Designing a nanobody against a Streptomyces SH3 domain-containing protein

The surface this nanobody covers is a patch of strands and adjoining loops on an SH3 domain-containing protein from Streptomyces. It presents aromatic side chains, an aspartate and backbone groups available for hydrogen bonding. All structures here are computed, so each effect on binding is a prediction rather than a measurement.

Target sequence: MPRNRTRLAAAGLALVGAATMTGVAAGTAHAGASGFYVSLQPNSNVRTGPFVVARLLTNTGPTVDRFYMDGVCYLEGDRVTAGGYTTDIWYRGTVFDSASPATYRTAWVWGGNVNIGKDPSDSVDQC

Starting nanobody: DVQLQASGGGSVQAGGSLRLSCVASQNVSSFIMTGWYRQVPGSQRERVALIPGSTAYYAGSVEGRFTISRDNAKNSIYLQMNNLKPEDSAVYYCRAGSGPSYWGQGTQVTVSS

This is the structural model for those sequences.
Amino acid sequence: MPRNRTRLAAAGLALVGAATMTGVAAGTAHAGASGFYVSLQPNSNVRTGPFVVARLLTNTGPTVDRFYMDGVCYLEGDRVTAGGYTTDIWYRGTVFDSASPATYRTAWVWGGNVNIGKDPSDSVDQC
Amino acid sequence: DVQLQASGGGSVQAGGSLRLSCVASQNVSSFIMTGWYRQVPGSQRERVALIPGSTAYYAGSVEGRFTISRDNAKNSIYLQMNNLKPEDSAVYYCRAGSGPSYWGQGTQVTVSS
């Protein structure tokens, strides 16, 4: 299942209260936004590709809200089941440790370990 | 949309100090990540300091000299820069977000030897 910890924050960014529905305004993207931050679940593998056999770059370790991903897009990769949740969606971005200089550019995390809401997220593009 | 206004840049001699400020148009407590970046012409923006909550991260080149802080009551993020060196000269940008992220306009820091 998707982790709930920052899903409320991501869901809160849906701007539900600001929605003005006109047929002409369809397709407006995140005007003014220039990147995308999500947090990662603890104990999550960070890999070189969207596959369980892809080389392990790091693991996010036991501390909640320590690792983040920036510049997020998704692809379908290996279908994985963990923690009662199944998805074949994987996210790519720059993974970084908020408490050290560790940074992993062009890194992949299985969607069940990315705090982004549903998989695939409606908030980011396919890679 | 979120607006971020950065200020506090200027010219100083090496060894000097500056304090950068970034004021957000909404509660900074709603952001999962806030921080400062810098850019010299011809290079990518580099992360200088991050403060996603109460824990701060620093680039190795500024650790021990720079301090990032966050004041939720003032919707502000600060970068105290001490013992400045010529290589710290850059345009500094604040950044913040939760999901979508936003950049402030740059503030120039120039450190002369």

Numbering runs sequentially along each chain and follows no antibody scheme. At the outset, binder I32 and M33 in CDR1 lie against target Y37 and Y68, while CDR2 covers target F96 and the loop beyond it. CDR3 runs along target G32 to Y37 and forms a salt bridge with target D70. Each candidate makes one replacement in the parent sequence, meaning the best design so far.

1. Judged against the parent sequence, I32L confers greatly diminished predicted binding. In CDR1, the isoleucine rests against target Y37, V38 and Y68, whereas the leucine candidate cannot be placed reliably on the target. The two side chains have the same size but branch at different carbons, which suggests that shape matters here.

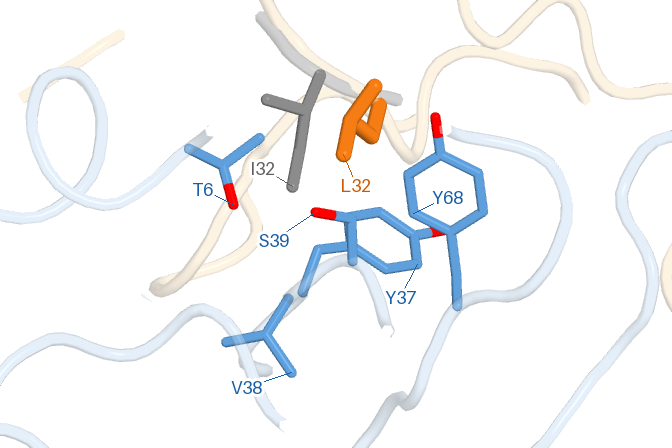
Binder I32L beside target Y37, V38 and Y68, with the old side chain gray, the new one orange and target residues blue. Dashes in these pictures mark polar contacts in a single prediction; some don't hold up in repeat predictions, and the text doesn't count them.

2. All told, the G53R candidate is predicted to bind much more weakly. This CDR2 glycine has no consistent target contact, yet arginine leaves the docking uncertain. Lost contacts cannot explain the result, though the loop may need glycine's flexibility or lack room for a long, charged side chain.

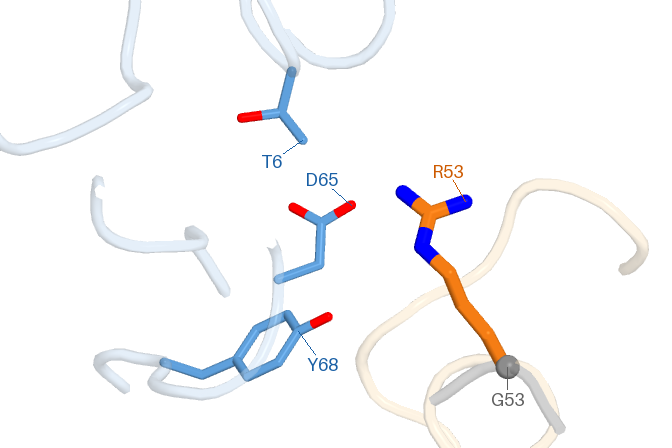
Binder G53R with target T6, D65 and Y68.

3. Under P52A, modeled affinity for the target goes up. The CDR2 proline touches target Y68 and S98, while alanine keeps only Y68 and the binder shifts. Binder M33 now reaches target M69 and D70, and binder Y37 gains a hydrogen bond to D70. In exchange, binder R95 loses its hydrogen bond to target Y37, binder P100 leaves target F36, and binder S101 loses its backbone-to-backbone bond with target G35. Removing the rigid ring may allow a better fit around target D70. P52A is carried forward.

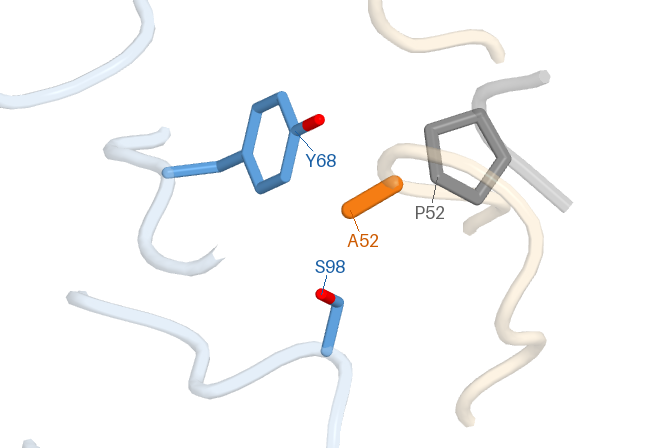
Binder P52A with target Y68 and S98.

4. Following M33F, the complex shows severely impaired binding in the model. The CDR1 methionine spans target Y37, Y68, M69, D70 and F96, but no dependable arrangement emerges with phenylalanine. A flexible chain can probably thread among these residues where a rigid ring cannot.

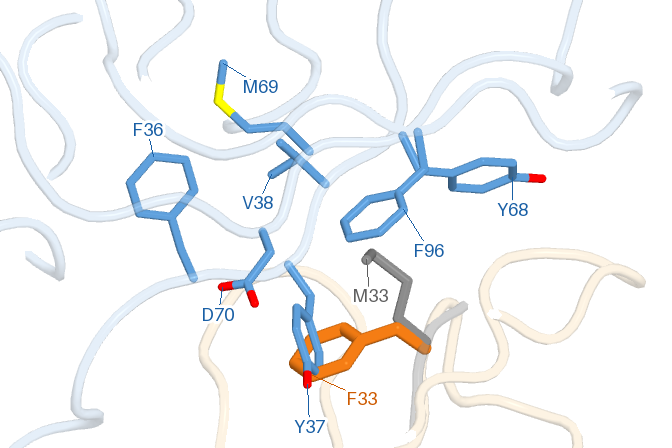
Binder M33F among target Y37, Y68, M69, D70 and F96.

5. According to the structural model, S101W sharply decreases binding. In the parent sequence, this CDR3 serine hydrogen-bonds to the backbone of target G35 and leans on target Y37. The tryptophan candidate has no clear placement, plausibly because an indole is too large to sit so near the target's backbone.

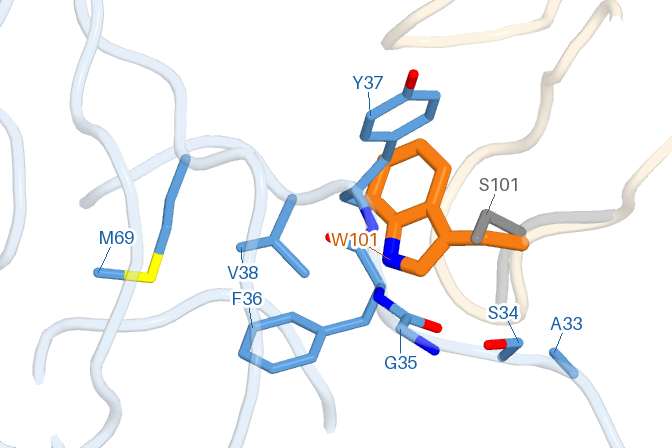
Binder S101W with target S34, G35, F36 and Y37.

6. Under S101G, the predicted affinity of this binder moves steeply downward. Glycine removes the side chain beside target G35 and Y37, and the binding geometry becomes uncertain. Since both a larger and a smaller residue fare badly, serine seems to offer a useful combination of compactness and polarity.

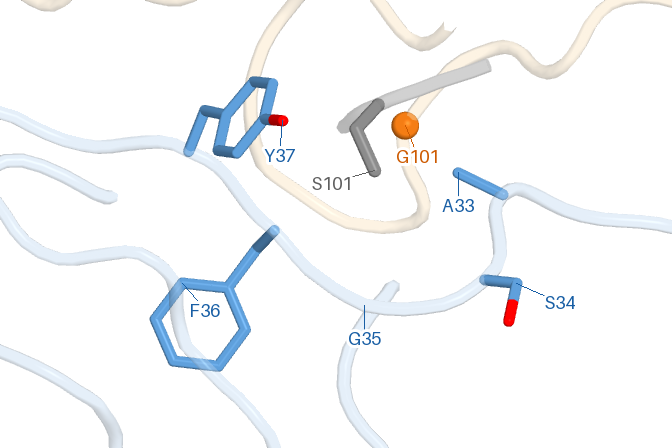
Binder S101G with target S34, G35, F36 and Y37.

7. Compared with the parent sequence, G35N confers much poorer computed binding. Binder G35, in CDR1, only grazes target Y37, and asparagine yields no trustworthy complex. The glycine may serve by leaving space for that ring and the binder side chains around it.

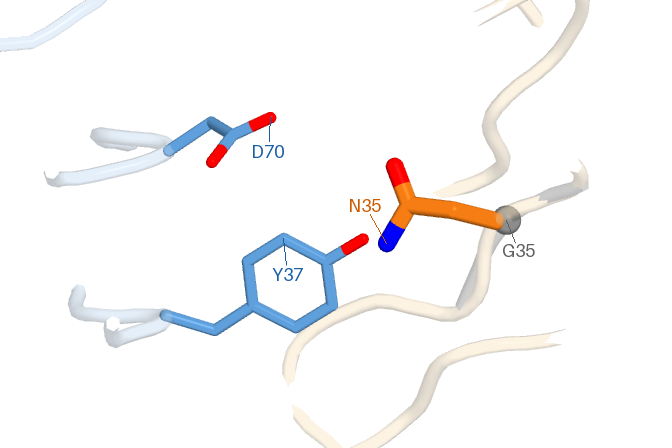
Binder G35N with target Y37 and D70.

8. Overall, the L50M candidate is expected to bind more weakly. The CDR2 leucine contacts both target Y37 and F96, while methionine retains only F96 as the binder moves. Both are hydrophobic, but leucine's branched end appears better suited to bridging the two rings.

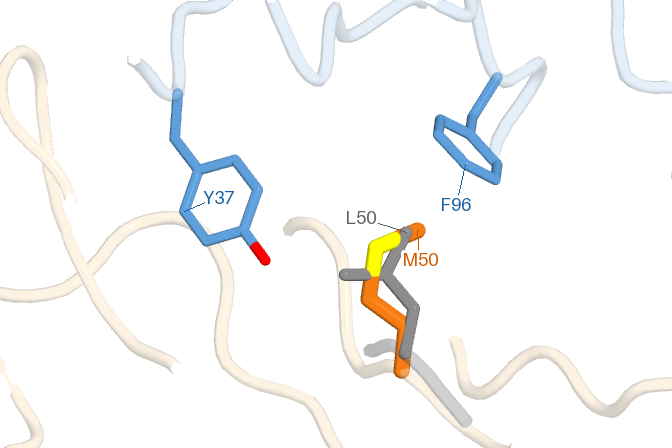
Binder L50M with target Y37 and F96.

9. Under M33Y, predicted affinity goes far down. Methionine's contacts with target Y37, Y68, M69, D70 and F96 give way to an unresolved interface. A hydroxyl could in principle bond to target D70, but tyrosine fares as phenylalanine does, strengthening the inference that an aromatic ring fits poorly here.

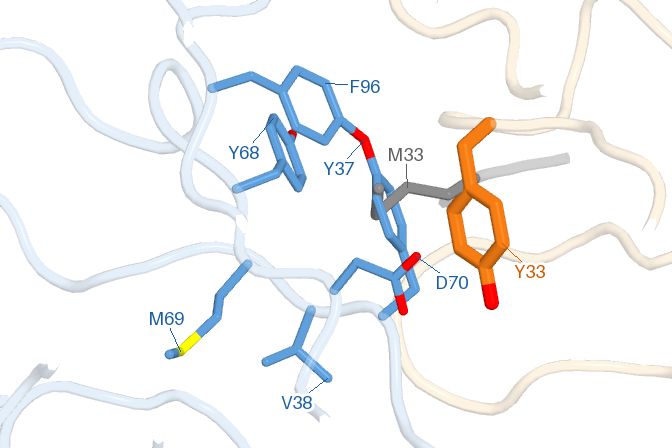
Binder M33Y among target Y37, Y68, M69, D70 and F96.

10. Following I32Y, the modeled complex shows greatly impaired binding. The isoleucine now sits against target S39 as well as Y37, V38 and Y68, while the tyrosine candidate finds no convincing position. Together with I32L, this points to a preference for a compact side chain that branches near the backbone.

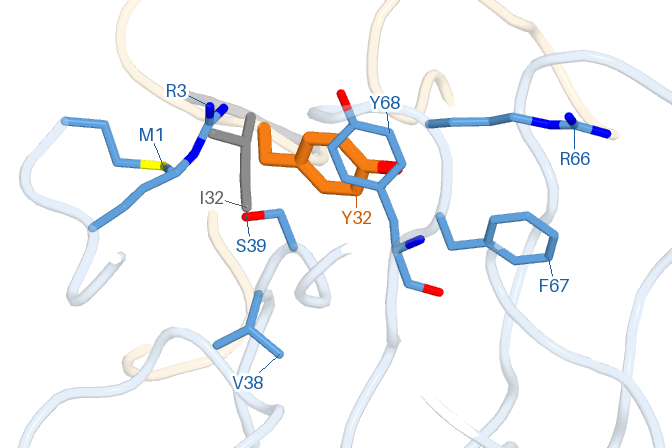
Binder I32Y with target V38, S39 and Y68.

11. According to the model, A96W strongly decreases binding. Alanine and tryptophan alike make only glancing contact with target Y37 from this CDR3 position, but the binder shifts and its M33 loses contact with target D70. The added bulk seems to disturb the existing fit without supplying useful packing.

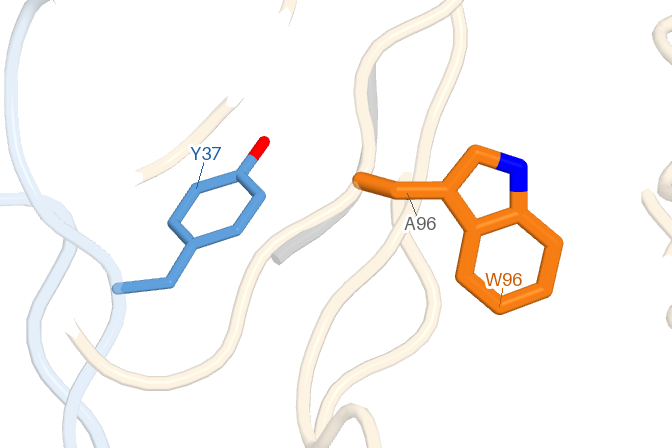
Binder A96W with target Y37.

12. Under Y57F, computed affinity moves sharply upward. The CDR2 tyrosine lies against target F96, P101 and T103 and hydrogen-bonds to the backbone of target D97 and S98. Phenylalanine keeps just the F96 and P101 contacts, so the contacts alone do not explain the gain. Perhaps stripping water from the hydroxyl costs more than its bonds repay. Y57F joins P52A in the parent sequence.

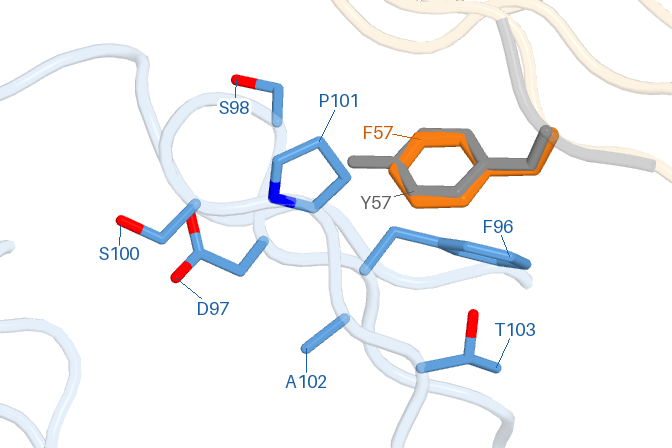
Binder Y57F with target F96, D97, S98, P101 and T103.

13. Set against the parent sequence, G99D confers far weaker predicted binding. This CDR3 glycine forms a main-chain hydrogen bond with the backbone of target Y37, and with aspartate the binder cannot be positioned with confidence. A charged side chain may crowd that close approach or disfavor the loop shape it requires.

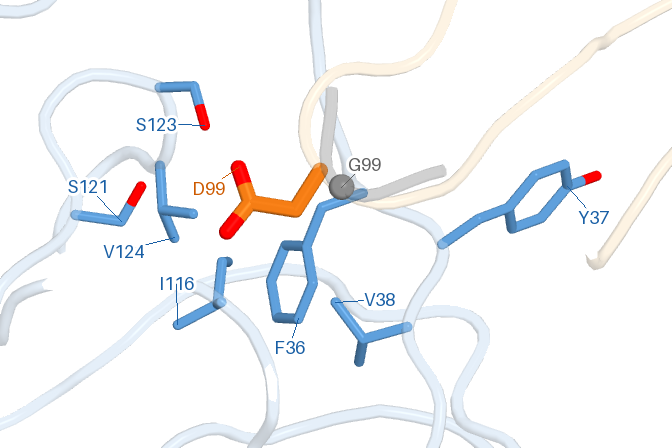
Binder G99D with target F36, Y37, V38 and S123.

14. All told, the F57H candidate binds more weakly in the model. Histidine preserves the packing against target F96 and P101 and adds hydrogen bonds to target T103 and the backbone of target D97, while binder I32 loses touch with target S39. As with tyrosine, polar bonds bring no advantage, suggesting that this site prefers a nonpolar ring.

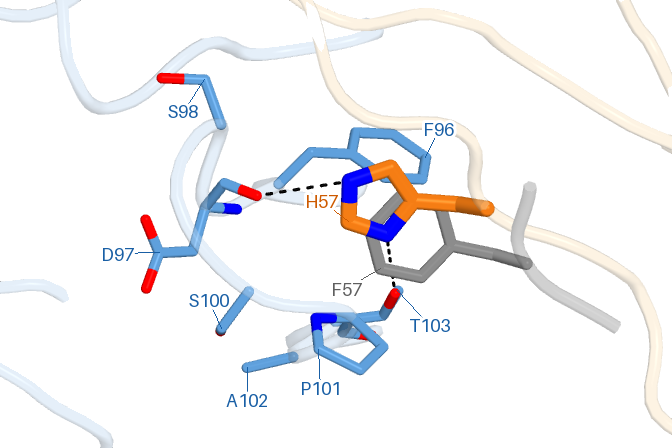
Binder F57H with target F96, D97, P101 and T103.

15. Under R95Y, expected affinity drops steeply. The CDR3 arginine lies against target Y37 and forms a salt bridge with target D70, whereas tyrosine gives no reliable docking. Losing the positive charge is a likely cause, though the change in shape may also contribute.

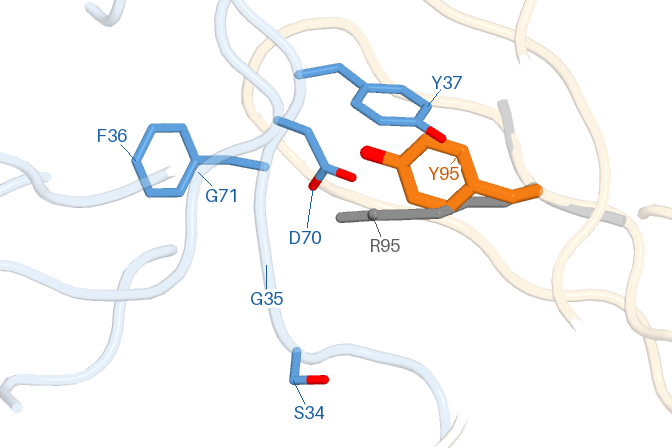
Binder R95Y with target Y37, D70 and G71.

16. Following A96K, the complex shows much poorer predicted binding. Alanine scarcely meets target Y37, and the lysine candidate's placement is too uncertain to interpret. With tryptophan also disfavored, a small residue here may help CDR3 hold its shape.

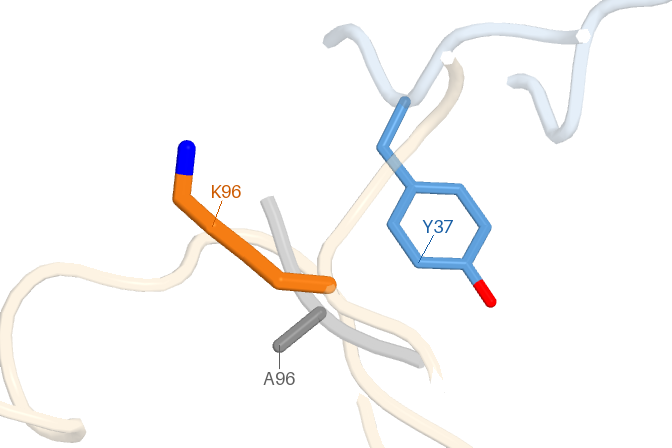
Binder A96K with target Y37.

17. According to the structural model, S98Y leaves binding essentially unaffected. Binder S98, in CDR3, brushes target Y37, and tyrosine adds only a faint contact with target R5 as the binder shifts. The position appears peripheral enough to accept a ring without benefiting from it, and the parent sequence keeps serine.

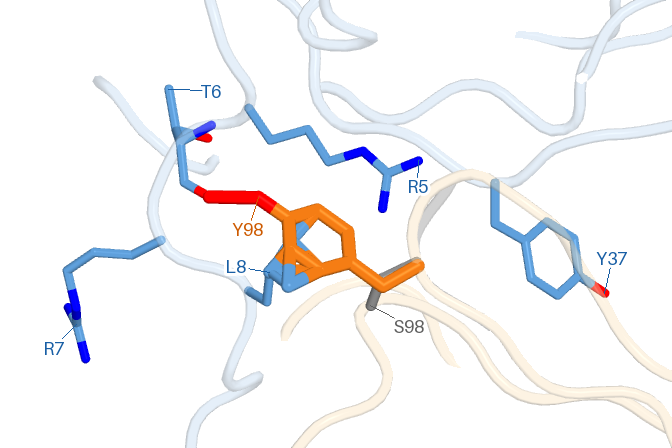
Binder S98Y with target R5 and Y37.

18. Under A52G, the modeled affinity of this binder moves far downward. Alanine's contact with target Y68 disappears, and glycine merely skims target S98. The binder shifts, and its M33 loses target M69 and D70, contacts gained with P52A. Alanine may strike a balance, offering a methyl group for packing without proline's constraint or glycine's looseness.

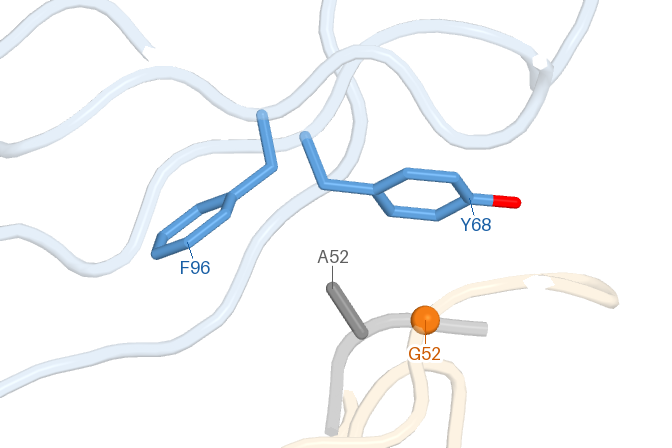
Binder A52G with target Y68 and F96.

The best design overall is P52A/Y57F, which has a confidently modeled interface and is predicted to bind far better than the starting nanobody.

Final sequence: DVQLQASGGGSVQAGGSLRLSCVASQNVSSFIMTGWYRQVPGSQRERVALIAGSTAFYAGSVEGRFTISRDNAKNSIYLQMNNLKPEDSAVYYCRAGSGPSYWGQGTQVTVSS

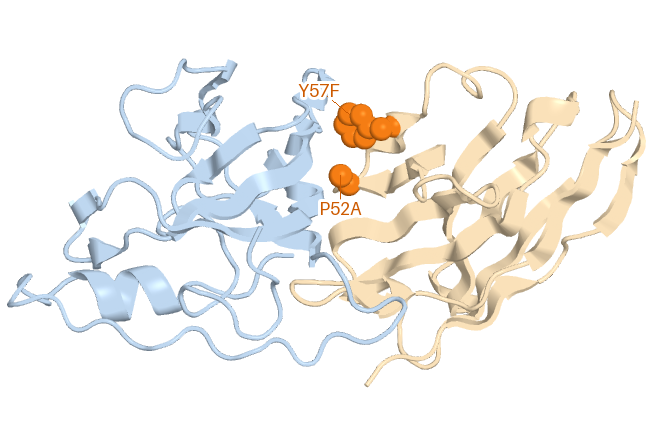
The whole final complex, with the target pale blue, the binder pale orange and the P52A/Y57F side chains as orange spheres.

The predictions favor closely fitted nonpolar side chains over target Y37, Y68 and F96. On the binder, that means branched I32, flexible M33, bridging L50 and small A52, with the nonpolar ring of F57 against target F96 and P101.

Polar contacts complete the favored interface. Target D70 forms salt bridges with binder R95 and R47 and a hydrogen bond with binder Y37, although no candidate tests the latter two residues. Binder G99 and S101 bond to the target's backbone at Y37 and G35, where glycine and a small polar side chain, respectively, are preferred.

The predictions argue against aromatic rings at binder positions 32, 33, 95 and 101, added bulk at binder G35, G53, A96 and G99, and trimming binder A52 or S101 to glycine. They also disfavor polar rings at binder position 57, even when those rings make extra hydrogen bonds.